The target is the Mur ligase middle domain protein from Monoglobus.

Target sequence: MIRINNSLIINAESPNEIKNVIIDDLDIITCGLSLKSSVTASSIDDSGFLYCIQRGFSTCGSDEIILPQEFKIGWDKKAENIYPCLELVTLMLVSGKTPDEISENIYFYN

Starting antibody Fv, numbered sequentially along each chain: VH: EVQLVESGGNLVQPGGSLRLSCEVSGFSSSAPYISWVRQAPGQGLEWLSIIWLPVQKEYAESVKDRFTISRPDSKNTLYLQMNSLRAEDTGTYFCARVQKTFNIILLVWGQGTTVTVSS VL: DIQMTQSPSSLSASVGDRVTITCQASQDIDDDLNWYQQKPGKAPKLLIYGADVLRTGVSSKFSGSGSGTHFTLTISSLQPEDIATYYCQQGDTDPLSFGGGTKVEIK

Predicted complex (target, then binder):
Amino acid sequence: MIRINNSLIINAESPNEIKNVIIDDLDIITCGLSLKSSVTASSIDDSGFLYCIQRGFSTCGSDEIILPQEFKIGWDKKAENIYPCLELVTLMLVSGKTPDEISENIYFYN
Amino acid sequence: EVQLVESGGNLVQPGGSLRLSCEVSGFSSSAPYISWVRQAPGQGLEWLSIIWLPVQKEYAESVKDRFTISRPDSKNTLYLQMNSLRAEDTGTYFCARVQKTFNIILLVWGQGTTVTVSS
Amino acid sequence: DIQMTQSPSSLSASVGDRVTITCQASQDIDDDLNWYQQKPGKAPKLLIYGADVLRTGVSSKFSGSGSGTHFTLTISSLQPEDIATYYCQQGDTDPLSFGGGTKVEIK
Repeated sequence: MIRINNSLIINAESPNEIKNVIIDDLDIITCGLSLKSSVTASSIDDSGFLYCIQRGFSTCGSDEIILPQEFKIGWDKKAENIYPCLELVTLMLVSGKTPDEISENIYFYN
Repeated sequence: EVQLVESGGNLVQPGGSLRLSCEVSGFSSSAPYISWVRQAPGQGLEWLSIIWLPVQKEYAESVKDRFTISRPDSKNTLYLQMNSLRAEDTGTYFCARVQKTFNIILLVWGQGTTVTVSS
Repeated sequence: DIQMTQSPSSLSASVGDRVTITCQASQDIDDDLNWYQQKPGKAPKLLIYGADVLRTGVSSKFSGSGSGTHFTLTISSLQPEDIATYYCQQGDTDPLSFGGGTKVEIK
């Protein structure tokens, strides 16, 4: 799990991360492959995936909010474990990078 | 520490309208997810609504066409607009901070504000 | 929509007794069940989340168990400060729903 300012980015499929969540005043952002997570992936193939925001969350510790939307992420081949990719893209969003900046400049080598 | 304070509860006639406020404090940097829950006198808890950020809203079927939850941009004050009030809307109204994993948790509650709908 | 059936609706027990409250969901909710305590005239307070995880600062006399559709809250040794109404709440799916509550009293 990754903490940035008052946001906590977690793998929602990890029992150890769920049990170790500090349910205090942190904003929890879940990475998962179901409708329950904050962010997910779809259209997963050998060229990339579609990063999907299913519920809005705050970014940069400011009042800025990223809304539900989708954008493409490229990779050289399909990852065996997509969760590090989801977590890193989520971290970039929370850090204030825009979807366009991420989609145009980030490429995973798996 | 996160704290929530409800206000705006009052005596109103049937068919009237009322706006409740929920002020969130102790929250350092982001707008929280908030839920409204009510409790009729001597009765159990009834979930009413939840607001995700900033426009994703859910309502209980019993209030869906009459109640509206809202949040002004970048403020820690949320509103519950209640229209076409009925006697059965009488009760104590709580706002609660929501925290979500796969589980939706009402982590911190306000002390409530009382609404009475009476002829 | 998920219906939550809580039992008993009320109970009376002696100081020091072990108390068990049950909650049943109309469909599988995994472990997405939360327990709240509401003392007379007060707001509800989260005791347990995720069926069996005790909130920080809550007494270890409270424990939860269950998954799927059947859940229990246990008070290991009932004391006067535990007089309250206890509610379960499913957090699996919108719309959220509560059990009807269990009023706990001392004989």

The structures and binding effects described here may be plausible, but all are computed and none has been measured.

The first variant combines heavy L53N and heavy K100H, and predicted affinity increases. In CDR-H3, heavy K100 hydrogen-bonds to the backbone of target K36 but also holds its positive charge close to target R55. Histidine, which is mostly neutral, stays against R55 and hydrogen-bonds to it, plausibly relieving the repulsion. In CDR-H2, heavy N53 trades the leucine's contacts with target G56, F57 and I65 for one with L67, while heavy A31 moves against I65. Their separate contributions are unknown, and both replacements are carried forward in the current lead.

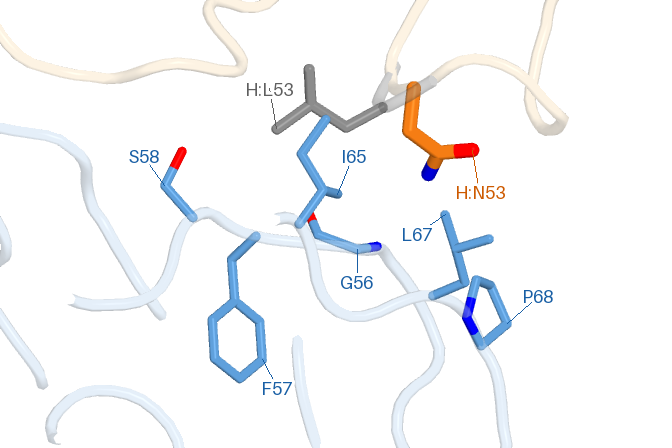
Heavy L53N near target G56, F57, I65 and L67, with the old side chain gray, the new one orange and target residues blue. Throughout, dashed lines are the polar contacts of just the one model drawn; some don't hold up in repeat predictions, and the text doesn't count them.

With heavy Q56Y and heavy T101Q together, predicted affinity decreases sharply. The amide of heavy Q56 hydrogen-bonds to the backbone of target Q54 and G56, and the residue rests against P68; tyrosine finds no stable contact. Heavy Q101 lies against target I18 instead of I28. Losing the backbone bonds is a likely cost, although the glutamine at heavy 101 may share responsibility. Neither replacement is kept.

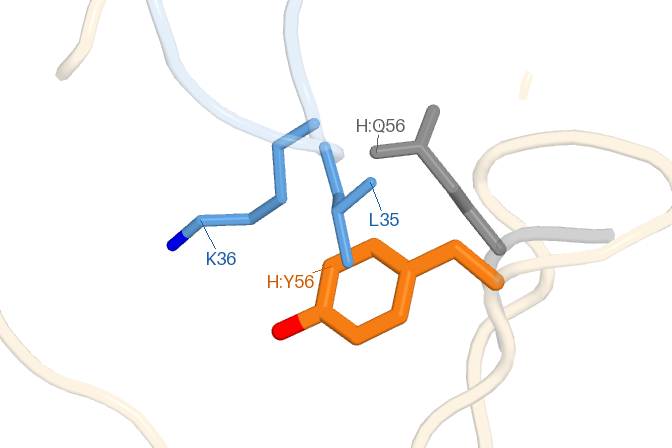
Heavy Q56Y, with the old binder laid onto the new pose and target L35 and K36 drawn.

Light D52S, in CDR-L2, leaves predicted affinity essentially unchanged. The aspartate forms a salt bridge with target K19, whereas serine makes no lasting contact. This charge pair apparently contributes little, as is common when water competes for both partners. The current lead retains D52.

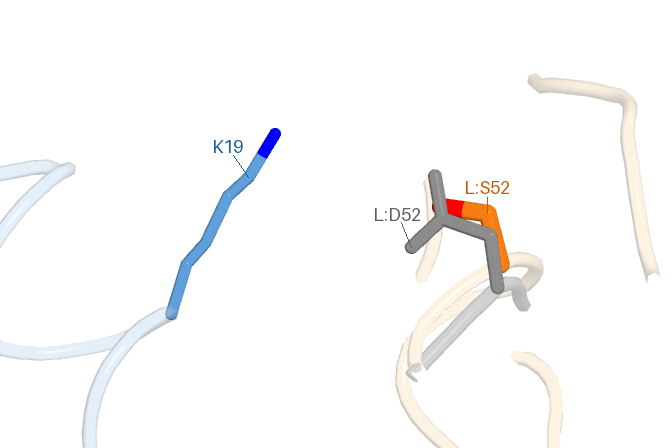
Light D52S beside target K19.

Predicted affinity decreases when heavy Q56E is made alone. Glutamate has nearly the shape of glutamine and still touches target P68, but the hydrogen bonds to the Q54 and G56 backbone disappear. A carboxylate cannot donate hydrogen bonds as an amide does, which suggests that this site needs a donor as well as a steric fit. Glutamine stays.

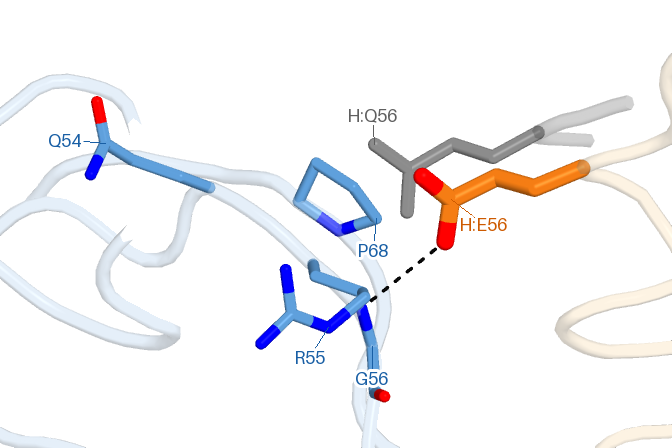
Heavy Q56E among target Q54, R55, G56 and P68.

The CDR-L3 replacement light D92E has no appreciable effect on predicted affinity. The longer acid preserves the salt bridge with target K36, though a hydrogen bond from the binder's backbone to that lysine lapses. Either acid seems able to reach the flexible lysine, and the replacement is not adopted.

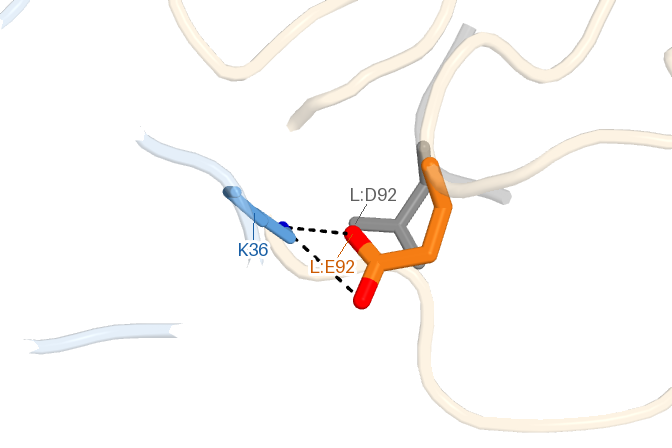
Light D92E beside target K36.

A variant pairing light D32N with light Y49I also holds predicted affinity about level. Neutralizing light D32, in CDR-L1, reduces its salt bridge with target K36 to a glancing contact. At framework position 49, isoleucine gives up the tyrosine's hydrogen bond to the target V21 backbone and lies against I22 instead of I23. Heavy V2 and F27 gain contacts along target D24 to L26, which may offset these losses and that of the salt bridge between heavy R97 and target D27. The current lead is unchanged.

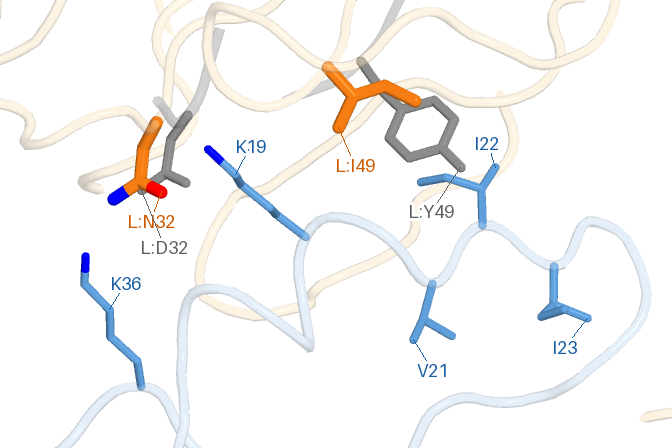
Light Y49I and light D32N with target V21, I22, I23 and K36.

Combining heavy R97K with light Y49L decreases predicted affinity. Heavy R97, in CDR-H3, hydrogen-bonds to the target L26 backbone and pairs with D27, while lysine only grazes D25 and L26. Positive charge alone evidently does not reproduce the contacts of the broad guanidinium group. Light L49 shifts to target I22, much as isoleucine did without a net penalty. This casts suspicion on the lysine without isolating it, and both replacements are dropped.

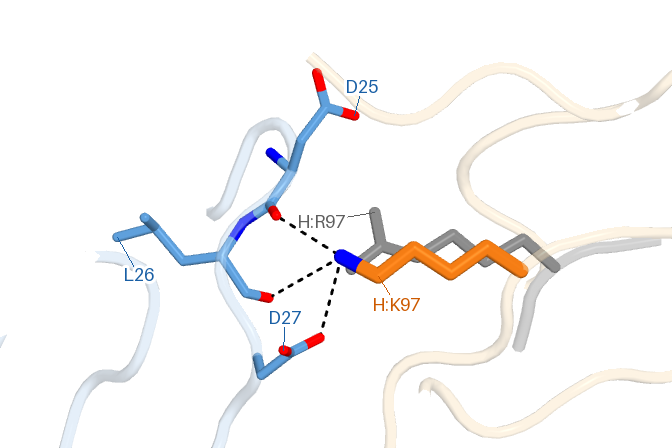
Heavy R97K near target D25, L26 and D27.

Light D52H makes little difference to predicted affinity. Like serine, histidine loses the salt bridge with target K19 and establishes nothing stable in its place. The agreement between such different side chains supports the view that this pairing is dispensable, although the current lead keeps it.

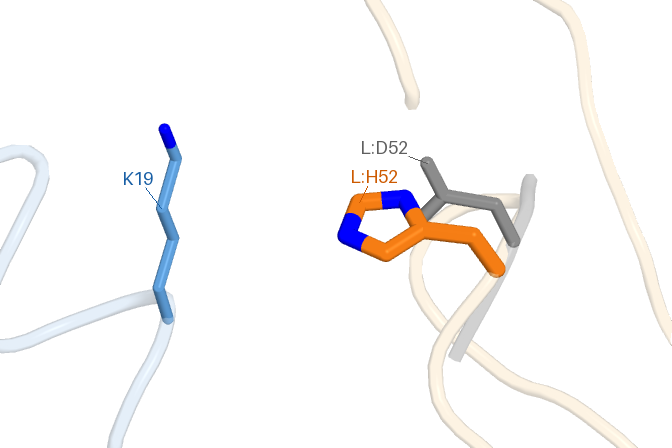
Light D52H beside target K19.

With light Y49R alone, predicted affinity increases. Arginine preserves the tyrosine's contact with target I23 and its hydrogen bond to the V21 backbone, and it adds a bond to the backbone of I18. Heavy Q99 also settles against I23. The likely advantage is a long stem that can lie along a hydrophobic residue while its tip donates hydrogen bonds to backbone carbonyls, a combination that isoleucine and leucine cannot offer. This variant becomes the current lead.

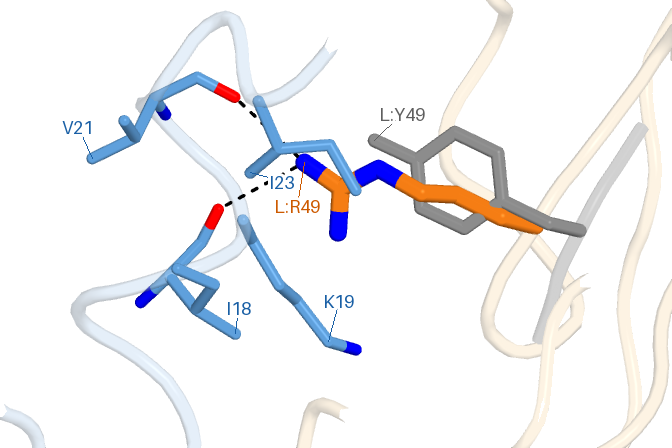
Light Y49R with target I18, K19, V21 and I23.

Light D92E is tried again in this new background, and predicted affinity again stays about the same. Both acids form the salt bridge with target K36. A hydrogen bond appears elsewhere, between heavy S29 and target D27, without evident benefit, so the aspartate remains.

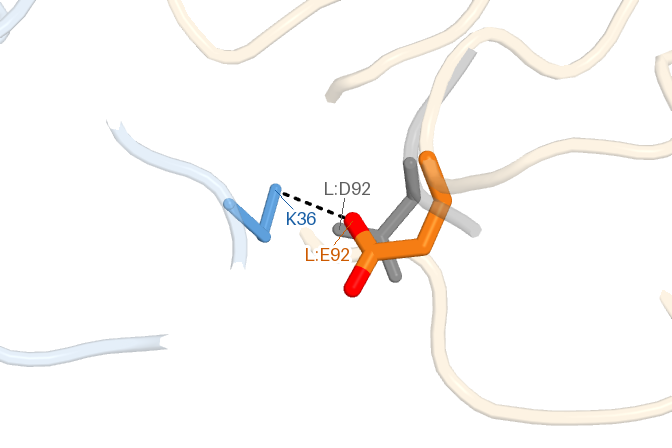
Light D92E and target K36.

Two CDR-H3 replacements, heavy T101F and heavy I105F, together decrease predicted affinity. Where heavy T101 touches target I28, phenylalanine spreads over I10, P15, I18, I28 and T30, and heavy F105 presses on I23, which the isoleucine only brushed. However, heavy Q99 loses its contact with I23, and heavy S30 and A31 lose hydrogen bonds to target D27 and S58. The rings may gain hydrophobic contact at the expense of the surrounding fit. Neither is retained.

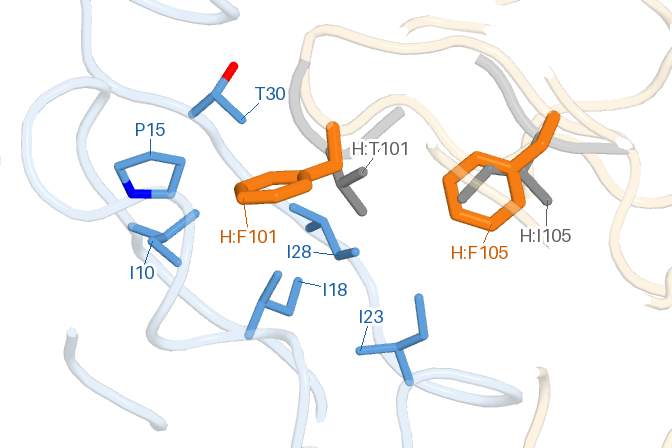
Heavy T101F and heavy I105F among target I10, P15, I18, I23, I28 and T30.

For heavy R97N with heavy T101I, predicted affinity is roughly unchanged. The short asparagine loses the arginine's hydrogen bonds to the target D24 and L26 backbone. Isoleucine, branched like threonine but nonpolar, extends the contact from target I28 to I10 and I18, and heavy S28 gains hydrogen bonds to D25. Gains and losses may cancel, but the pair shows at least that heavy R97 is not indispensable in the model. The current lead stands.

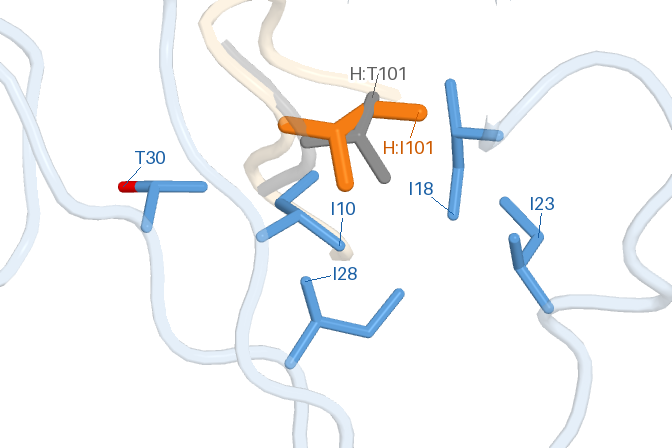
Heavy T101I near target I10, I18 and I28.

Introducing heavy A31Y and heavy N53S increases predicted affinity. In CDR-H1, tyrosine keeps the alanine's contact with target I65 but not its backbone hydrogen bond to S58. Heavy S53 lies against I65 too, whereas the asparagine touched L67, and the hydrogen bond to target D27 passes from heavy S30 to S29. A large ring and a small neighbor may cover the hydrophobic I65 more effectively, though neither is tested alone. Both enter the current lead.

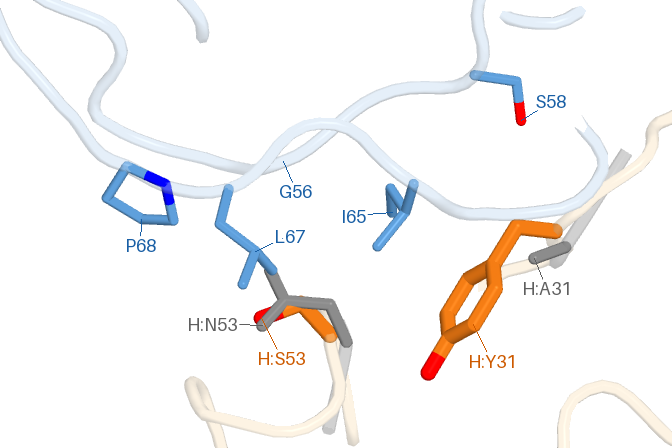
Heavy N53S and heavy A31Y around target S58, I65 and L67.

Predicted affinity decreases in the variant carrying heavy S28D and heavy R97L. Heavy S28 touches target N6 and hydrogen-bonds to the D25 backbone, while aspartate barely reaches N6. Leucine cannot supply the bonds that heavy R97 makes to the target D24 and L26 backbone. The pair thus removes donors and adds negative charge beside an acidic loop, and either effect could be costly. Both are discarded.

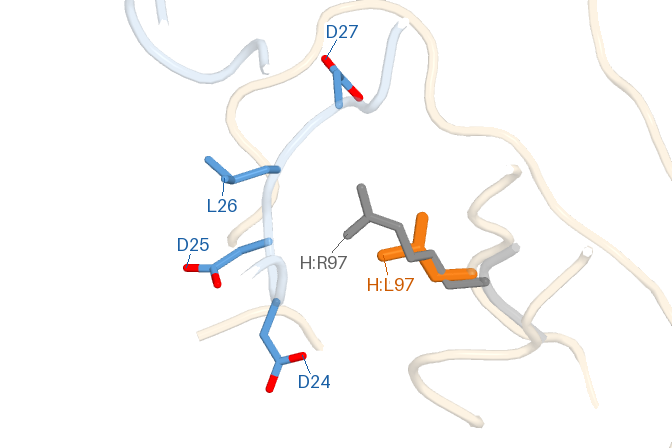
Heavy R97L facing target D24, D25, L26 and D27.

Heavy S30L produces no clear change in predicted affinity. Serine only skims target S58, S62 and D63, and leucine likewise skims S58 and S62. This polar edge seems to offer little for a hydrophobic side chain to bury, and serine is kept.

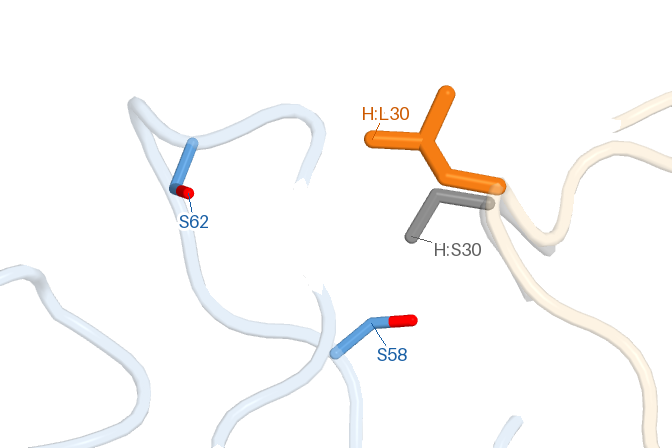
Heavy S30L near target S58 and S62.

At the neighboring position, heavy S29F leaves predicted affinity much as it was. The serine's hydrogen bond to target D27 gives way to a ring resting on the same residue, suggesting that the bond is replaceable. The variant is not carried forward.

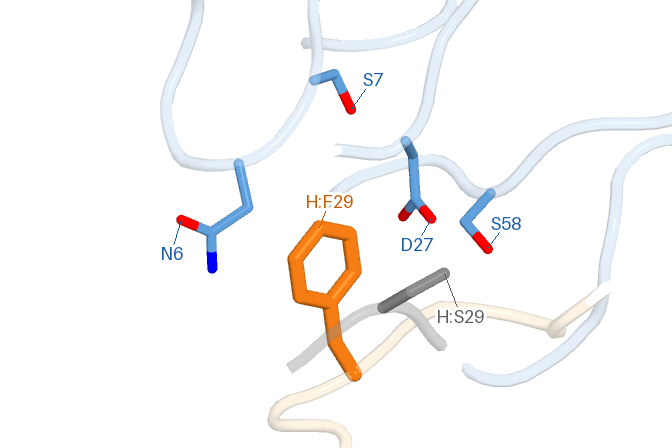
Heavy S29F, with the old binder laid onto the new pose and target N6, S7, D27 and S58 drawn.

The best design overall therefore carries heavy A31Y, L53S (by way of asparagine) and K100H, together with light Y49R. Its interface is modelled with confidence, and its predicted affinity is far higher than that of the starting antibody.

Final sequences: VH: EVQLVESGGNLVQPGGSLRLSCEVSGFSSSYPYISWVRQAPGQGLEWLSIIWSPVQKEYAESVKDRFTISRPDSKNTLYLQMNSLRAEDTGTYFCARVQHTFNIILLVWGQGTTVTVSS VL: DIQMTQSPSSLSASVGDRVTITCQASQDIDDDLNWYQQKPGKAPKLLIRGADVLRTGVSSKFSGSGSGTHFTLTISSLQPEDIATYYCQQGDTDPLSFGGGTKVEIK

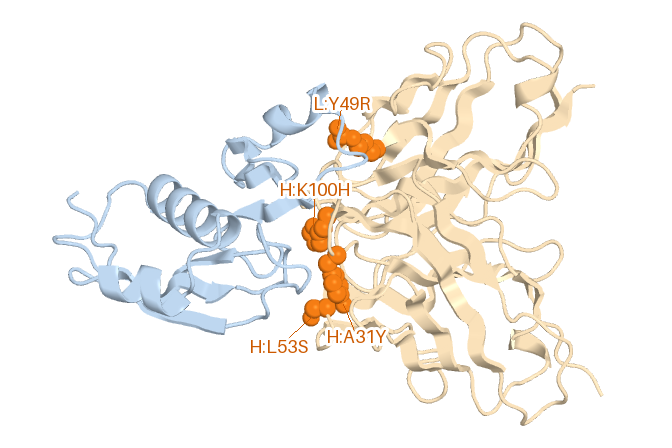
The whole final complex, with the target pale blue, the binder pale orange and side chains that differ from the start shown as orange spheres.

Against this target, the predictions favor side chains that donate hydrogen bonds to exposed backbone. The clearest cases, each supported by a single replacement, are glutamine at heavy 56, reaching target Q54 and G56, and arginine at light 49, reaching I18 and V21 while lying on I23. Heavy S28, R97 and Q99 bond similarly along target I23 to L26, although the case for R97 rests on paired replacements with mixed outcomes.

Also on paired evidence, the predictions favor histidine over lysine at heavy 100, beside target R55, and tyrosine at heavy 31 with serine at heavy 53, over target I65. Heavy Y33 and W52 against R55, and heavy F102 against I10, A12 and their neighbors, complete the core of the modelled interface but were never varied. Light 52 and heavy 29 and 30 tolerate change, and light 92 accepts either acid.

The predictions argue against removing the amide at heavy 56, stripping donors from beside the target's acidic D24 to D27 loop without compensation, and placing bulky rings at both heavy 101 and 105, where a broader hydrophobic contact comes with lower predicted affinity.